# Reviewing a minibinder against a Xenorhabdus toxin

The starting design is a 66-residue minibinder that rests two helices, and the loop between them, on a toxin from Xenorhabdus. The site is made mostly of loops, with a short stretch of helix.

Target sequence, possibly one domain of the toxin: MTRLLTKLKVKVLIFILMTFSHFSHSISDKIELIDLIGLKLSQSNGVGTIEACRKWNLNTDDIYKIFKISNKYEYNPHREFDYAPCDMEGKVSLNGEIWNFYINGGGITILKKNNDTIYLGCNSKECDPFFLFPFDDTNL

Starting design: MEELERRYRSRARRAFRGIRKALGGISKEEAKEAVRRNVRENLAEDGLDPDDPEFVAMVERHLEEL

Computed backbone of the complex, before any changes:
């Protein structure tokens, strides 16, 4: 009985450690929105798309949620997400350091500080309410 | 080419849904035109020629499925 209980405790511990590693995917332990500058439209020939961009809005809670649920990428994931001709721009503090953020309507977020860049992509079902072109393709 | 086809089919479908949701009252044909323009800009952003006949045909096929 003791050997069996020891083997079960080790398996549970390994599973818990793996599970906790997944919970550590946040870009920062401390995120503070400093400034929400607002919607910025890119130059585009897409009149209907520009009008859709003008209807797209994010509040403070939405922005915090996007930062929490987005995946971090080591490259600009522009091939995995749609591009919309609009960004929500502002400033955020990550562990006490100020970054500019650019949240694209297609699901990519770029954070910039000096020469440093962080790429985020929101590619889960929870992302659908926050983006103009949600990353929800059942065939991918 | 098969992966590119799937990716741009997905982009067209997602843009169509998003535009129609945002602009409730836009006609189906107006939404398709907006999608065409958006997909062409995405092609250019990916470094592809949106006037290439192969890509023009691909985009038109995806729009017809909407």

The binder's first helix presents arginines to the target's Arg79, Asp82 and Asp136. Where that helix gives way to the loop, the binder's Ala22 and Leu23 meet the target helix around Ala52. The second binder helix hydrogen-bonds to the target loops around Ser44 and Tyr83.

All structures and binding effects here are predictions, and none has been measured. Each variant is built on and compared with the best design so far, called the template.

## 1. Glutamate in place of Ala22, serine in place of Glu45

Ala22 rests against the target's Ala52, while Glu45 only grazes the target's His78. For this variant, the predicted binding affinity declines. No reliable pose emerges, so contacts cannot explain the loss, and neither substitution can be singled out. The starting design remains the template.

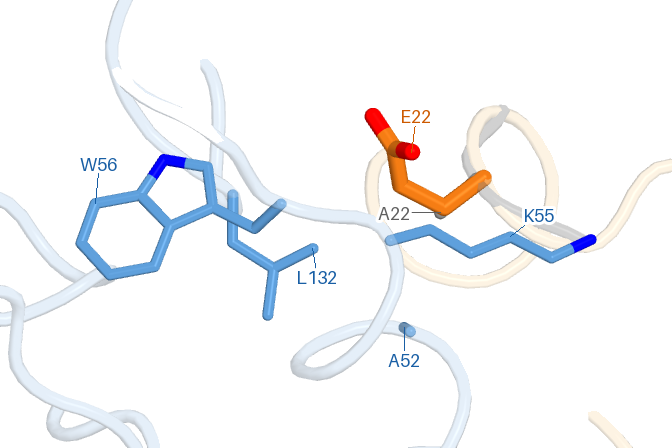
Glutamate (orange) in place of Ala22 (gray), with the target's Ala52, Lys55, Trp56 and Leu132 in blue. In every panel, a dashed line is a polar contact in that particular model; some don't hold up in repeat predictions, and the text doesn't count them.

## 2. Alanine in place of Arg9

Arg9, on the first helix, makes only glancing contact with the target's Asn139. The alanine variant's modelled binding is on par with that of the template. Ala9 has no lasting target contact, though neighbouring Ser10 gains a hydrogen bond to the target's Asp136. Position 9 appears to contribute little, and arginine stays.

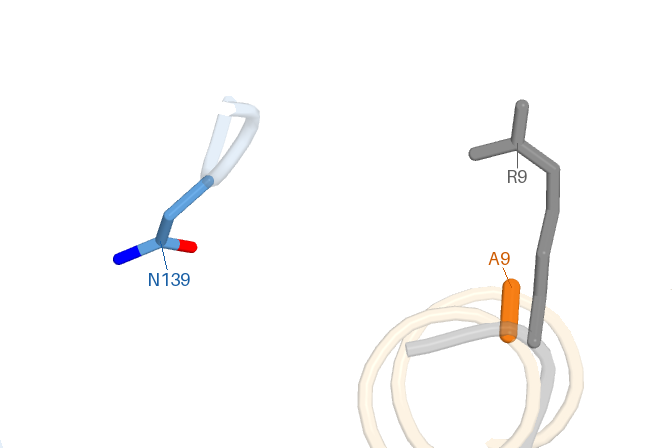
Alanine in place of Arg9, with the target's Asn139.

## 3. Phenylalanine in place of Arg11

Arg11, on the first helix, hydrogen-bonds to the target backbone at His78 and Phe81 and forms a salt bridge with Asp82. The phenylalanine substitution enhances predicted affinity for the target. The ring lies against the target's Glu80, Phe81 and Asp82, and the binder's Asn42 and Ser10 gain hydrogen bonds to Asp82 and Asp136, respectively. This loop may favor a flat, nonpolar partner over a flexible, charged one that is costly to strip of water. Phe11 enters the template.

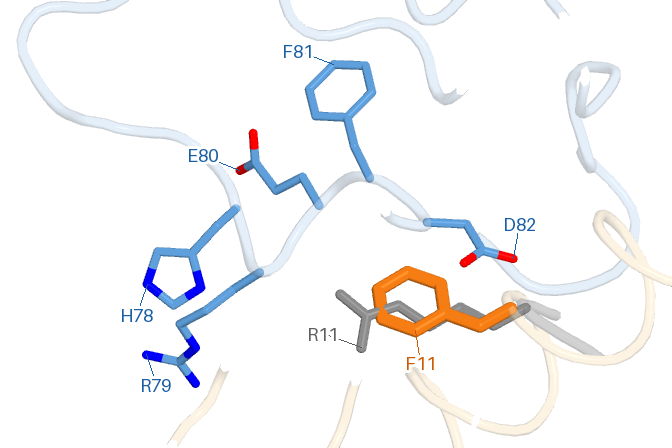
Phenylalanine in place of Arg11, with target residues His78 through Asp82.

## 4. Arginine in place of Glu41

Glu41, on the second helix, hydrogen-bonds to the target's Ser44 and the backbone of its Asn45. Here arginine sharply lowers predicted binding, and the complex cannot be modelled with confidence. Glutamate accepts hydrogen bonds whereas arginine donates them, so this loop probably needs an acceptor. Glu41 stays.

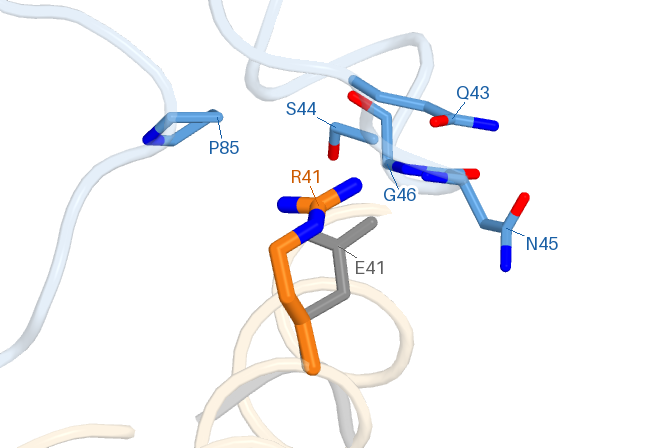
Arginine in place of Glu41, overlaid on the template's pose, with the target's Ser44, Asn45 and Gly46.

## 5. Tyrosine in place of Phe11

Phe11 lies along the target's Glu80, Phe81 and Asp82. For the tyrosine variant, the computed binding affinity declines steeply, with no dependable pose to inspect. Tyrosine adds only a hydroxyl, which may find neither room nor a hydrogen-bond partner against this loop. The template keeps phenylalanine.

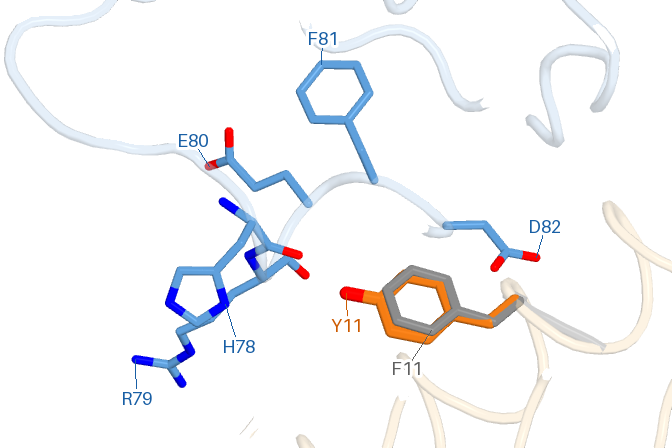
Tyrosine in place of Phe11, overlaid on the template's pose, with target residues His78 through Asp82.

## 6. Histidine in place of Arg37

Arg37, on the second helix, hydrogen-bonds to the target backbone at Asn45 and touches its Gly46. The histidine variant's predicted binding is stronger than that of the template. His37 sits against both residues without the hydrogen bond. Elsewhere, the binder's Ser10 and Glu45 lose contact with the target's Asp136 and Tyr83, respectively. The contacts do not readily explain the gain, but a shorter, largely uncharged side chain may suit this loop better. His37 is carried forward.

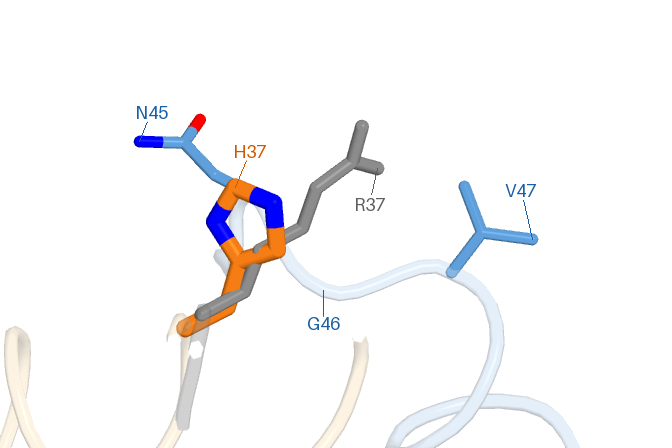
Histidine in place of Arg37, with the target's Asn45, Gly46 and Val47.

## 7. Arginine in place of Phe11, glutamine in place of Ala22

Phe11 covers the target's Glu80 through Asp82, and Ala22 touches its Ala52. The paired substitutions greatly reduce predicted affinity for the target. Arg11 bonds again to the target backbone at His78 and Phe81, while Gln22 reaches both Ala52 and Leu132. The binder's Asn38 loses its hydrogen bond to the target backbone at Tyr83. Given variant 3, removing the ring is a likely cause, though this pair does not separate the two effects. Neither is kept.

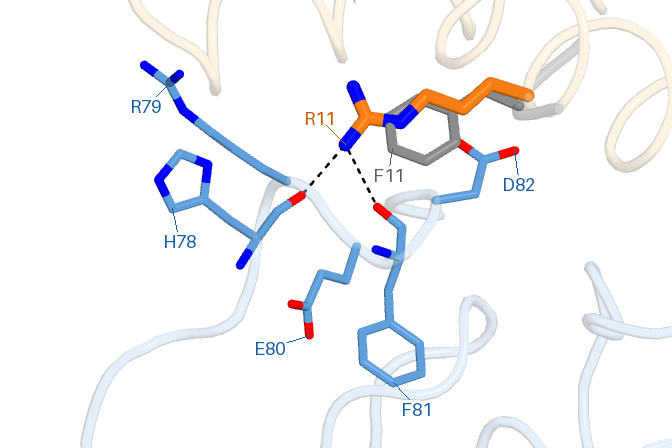
Arginine in place of Phe11, with target residues His78 through Asp82.

## 8. Arginine in place of Phe11 alone

The ring facing the target's Glu80 through Asp82 is again replaced, now with Ala22 unchanged. Here arginine lowers modelled binding by a wide margin. Arg11 recovers its backbone hydrogen bonds and its salt bridge with Asp82, but the binder's Arg14 and Asn38 lose bonds to the target backbone at Glu80 and Tyr83. This substitution alone therefore suffices for a large loss, perhaps because the ring also helps seat the surrounding interface. Phe11 stays.

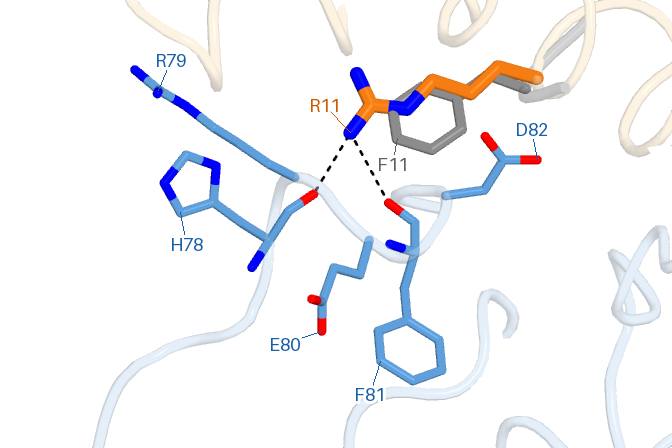
Arginine in place of Phe11, beside the target's His78, Arg79, Glu80, Phe81 and Asp82.

## 9. Tyrosine in place of Glu45

The binder's Glu45, on the second helix, only brushes the target's His78. For the tyrosine variant, the expected binding affinity declines. Tyr45 leans on the target's His78 and Tyr83, and Arg14 gains a salt bridge with the target's Asp82. However, Phe11 and Arg14 lose their contacts with the target's Glu80, and Asn42 loses its bond to Asp82. Fitting the new ring in this way seems to disturb more valuable contacts. The template is unchanged.

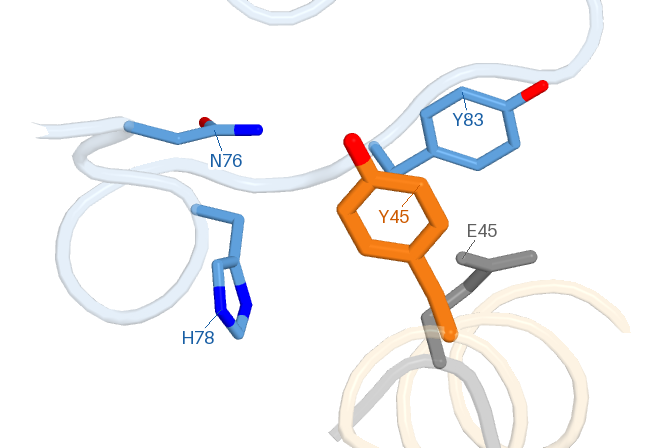
Tyrosine in place of Glu45, with the target's Asn76, His78 and Tyr83.

## 10. Glutamine in place of Arg7, isoleucine in place of Gly18

On the first helix, Arg7 lies against the target's like-charged Arg79 and bonds to its backbone, while Gly18 scarcely reaches the target's Leu132 and Pro134. This variant's predicted binding is far weaker than that of the template. Gln7 hydrogen-bonds to Arg79 and Ile18 meets the target's Phe133 and Asp136, but the binder shifts and Phe11 loses its hold on Glu80 through Asp82. Added bulk at position 18 may push the helix out of position, although neither substitution is tested alone. Both are dropped.

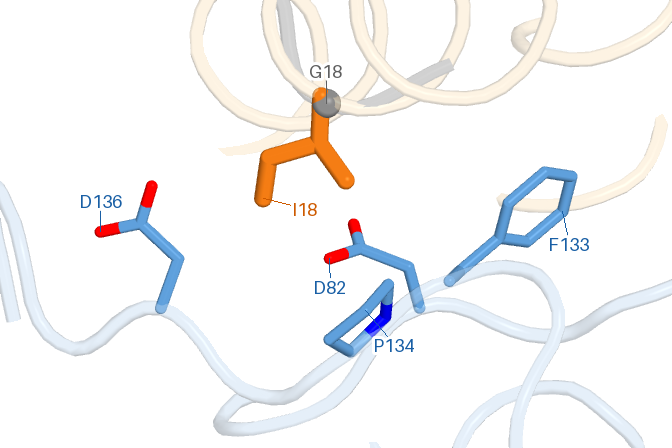
Isoleucine in place of Gly18, with the template overlaid on the variant's pose beside the target's Asp82, Phe133, Pro134 and Asp136.

## 11. Glutamine in place of Asn42

Asn42, on the second helix, touches the target's Tyr83 and hydrogen-bonds to its backbone and to Asp82. The glutamine substitution strongly reduces computed affinity for the target. Gln42 retains only the backbone bond, and Phe11 parts from the target's Glu80 and Phe81. Since the amide is the same, the extra methylene is probably too much for this space. Asn42 stays.

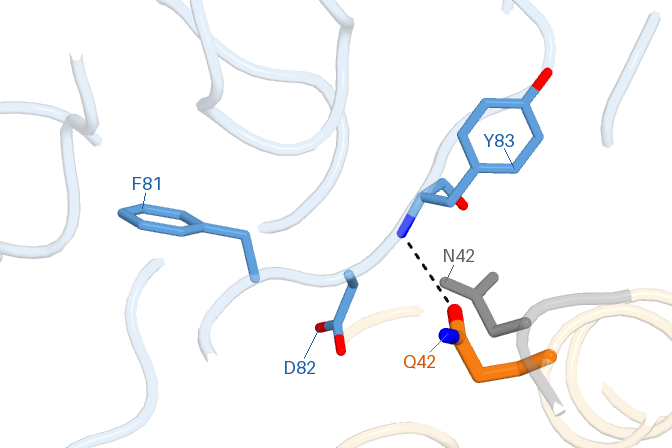
Glutamine in place of Asn42, with the target's Phe81, Asp82 and Tyr83.

## 12. Isoleucine in place of Arg7, tyrosine in place of Glu45

Arg7 holds its positive charge beside the target's Arg79 while bonding to that residue's backbone, and Glu45 skims the target's His78. Here the pair raises predicted binding. Ile7 rests on Arg79, which now also contacts the binder's Phe11 and Asp46. Tyr45 lies against His78 and hydrogen-bonds to the target's Asn76. Because tyrosine alone fares worse in variant 9, removing the charge repulsion plausibly helps, either directly or by letting tyrosine settle differently. Isoleucine is not tested alone, so the credit belongs to the pair, and both enter the template.

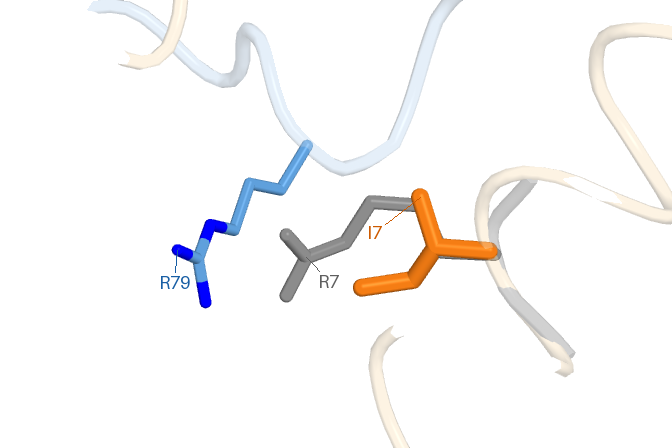
Isoleucine in place of Arg7, with the target's Arg79.

## 13. Proline in place of Ile19, phenylalanine in place of Leu23

Ile19, on the first helix, touches the target's Thr49 and Phe133. Leu23, in the loop, nestles among the target's Gly48, Glu51, Ala52 and Lys55. For this variant, the predicted binding affinity falls a long way, and no credible pose results. Proline may distort the binder helix, and phenylalanine may be too large for its site, but their effects cannot be separated. Neither is adopted.

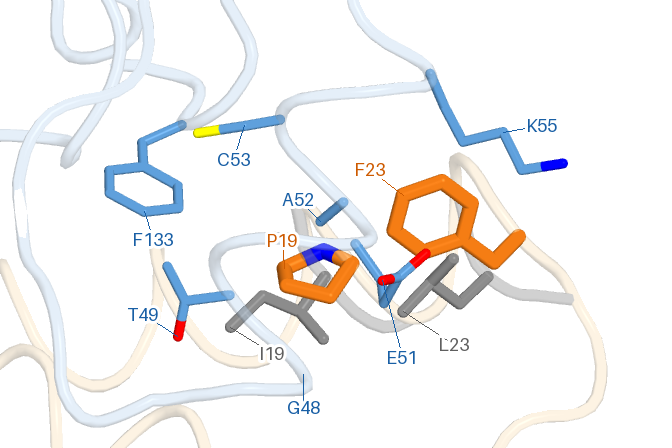
Proline in place of Ile19 and phenylalanine in place of Leu23, overlaid on the template's pose, with the target's Thr49, Ala52, Lys55 and Phe133.

## 14. Glutamine in place of His37

His37 sits against the target's Asn45 and Gly46. The glutamine variant's modelled binding is about level with that of the template. Gln37 touches the same residues, suggesting that moderate size and little charge matter more here than a ring. The template retains histidine.

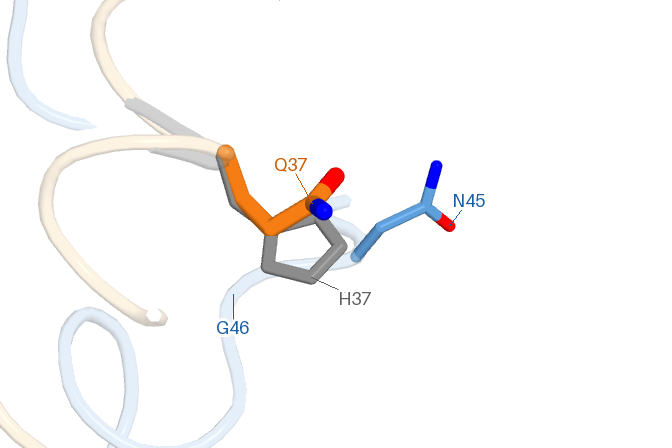
Glutamine in place of His37, with the target's Asn45 and Gly46.

## 15. Glutamate in place of Leu23, leucine in place of Glu41

Leu23 fits against the target helix around Ala52, and Glu41 bonds to the target's Ser44 and Asn45. These substitutions severely reduce predicted affinity for the target, leaving the binder's placement uncertain. One puts a charge into a nonpolar contact and the other removes a hydrogen-bond acceptor, so either or both could be responsible. The template stands.

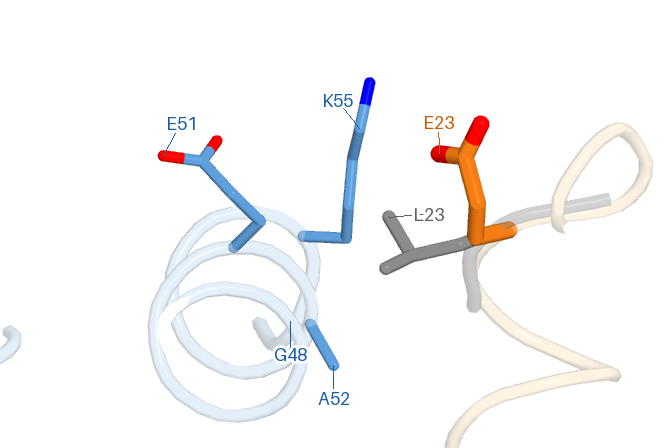
Glutamate in place of Leu23, overlaid on the template's pose, with the target's Gly48, Glu51, Ala52 and Lys55.

## 16. Glutamate in place of Asp46

The binder's Asp46, on the second helix, hydrogen-bonds to the target's His78 and forms a salt bridge with Arg79. Here glutamate keeps predicted binding steady. Glu46 preserves both interactions, so the acidic group seems to matter more than its reach. Aspartate stays.

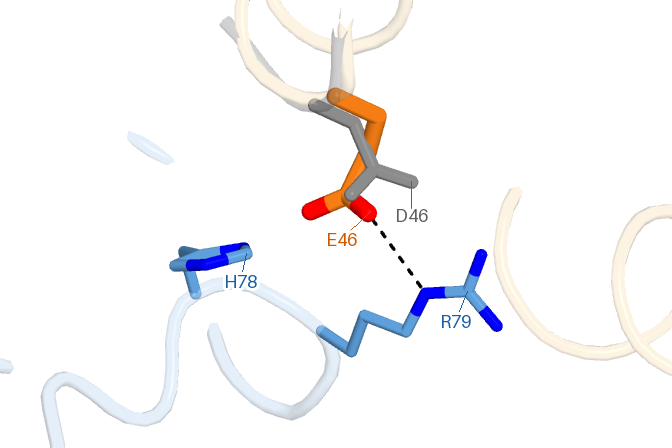
Glutamate in place of Asp46, with the target's His78 and Arg79.

## The final design and what the target favors

Variant 12 is the best design overall, with predicted binding far stronger than that of the start. It carries Ile7, Phe11, His37 and Tyr45, and its interface is modelled with confidence.

Final design: MEELERIYRSFARRAFRGIRKALGGISKEEAKEAVRHNVRENLAYDGLDPDDPEFVAMVERHLEEL

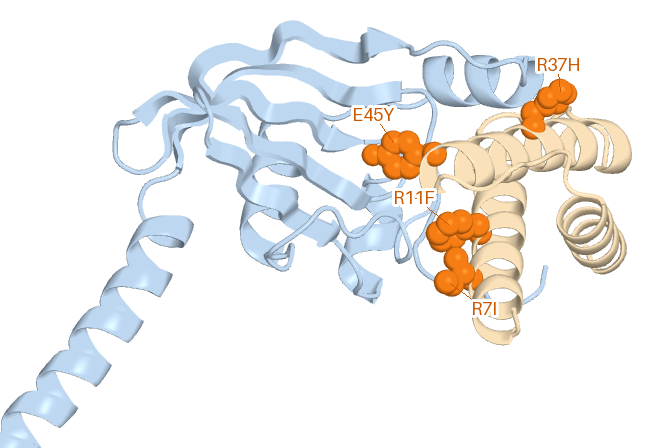
The final complex, with the target pale blue, the binder pale orange and the side chains that differ from the start as orange spheres.

The predictions favor a close fit to the target loop from His78 to Tyr83. On the binder, that means phenylalanine at 11, where arginine and tyrosine both do much worse, and the short amide of asparagine at 42. Nonpolar isoleucine at 7 is favored together with tyrosine at 45, and either acidic residue serves at 46.

Facing the target loop around Ser44, the predictions favor glutamate as an acceptor at binder position 41, and histidine or glutamine over arginine at 37. The binder's Ala15, Ile19 and Asn38 cover the target's Phe133, while Arg17 pairs with its Asp136 and Leu23 fits against its helix, though none of these is tested alone.

The predictions argue against reversing the charge at 41, lengthening the side chain at 42 and adding Tyr45 on its own. More tentatively, since the evidence comes from paired substitutions, they disfavor bulk at 18, proline at 19 and a charged or larger residue at 22 or 23. Extra hydrogen bonds and salt bridges are a poor guide on their own, and every variant seen to pull Phe11 away from any of its partners has weaker predicted binding.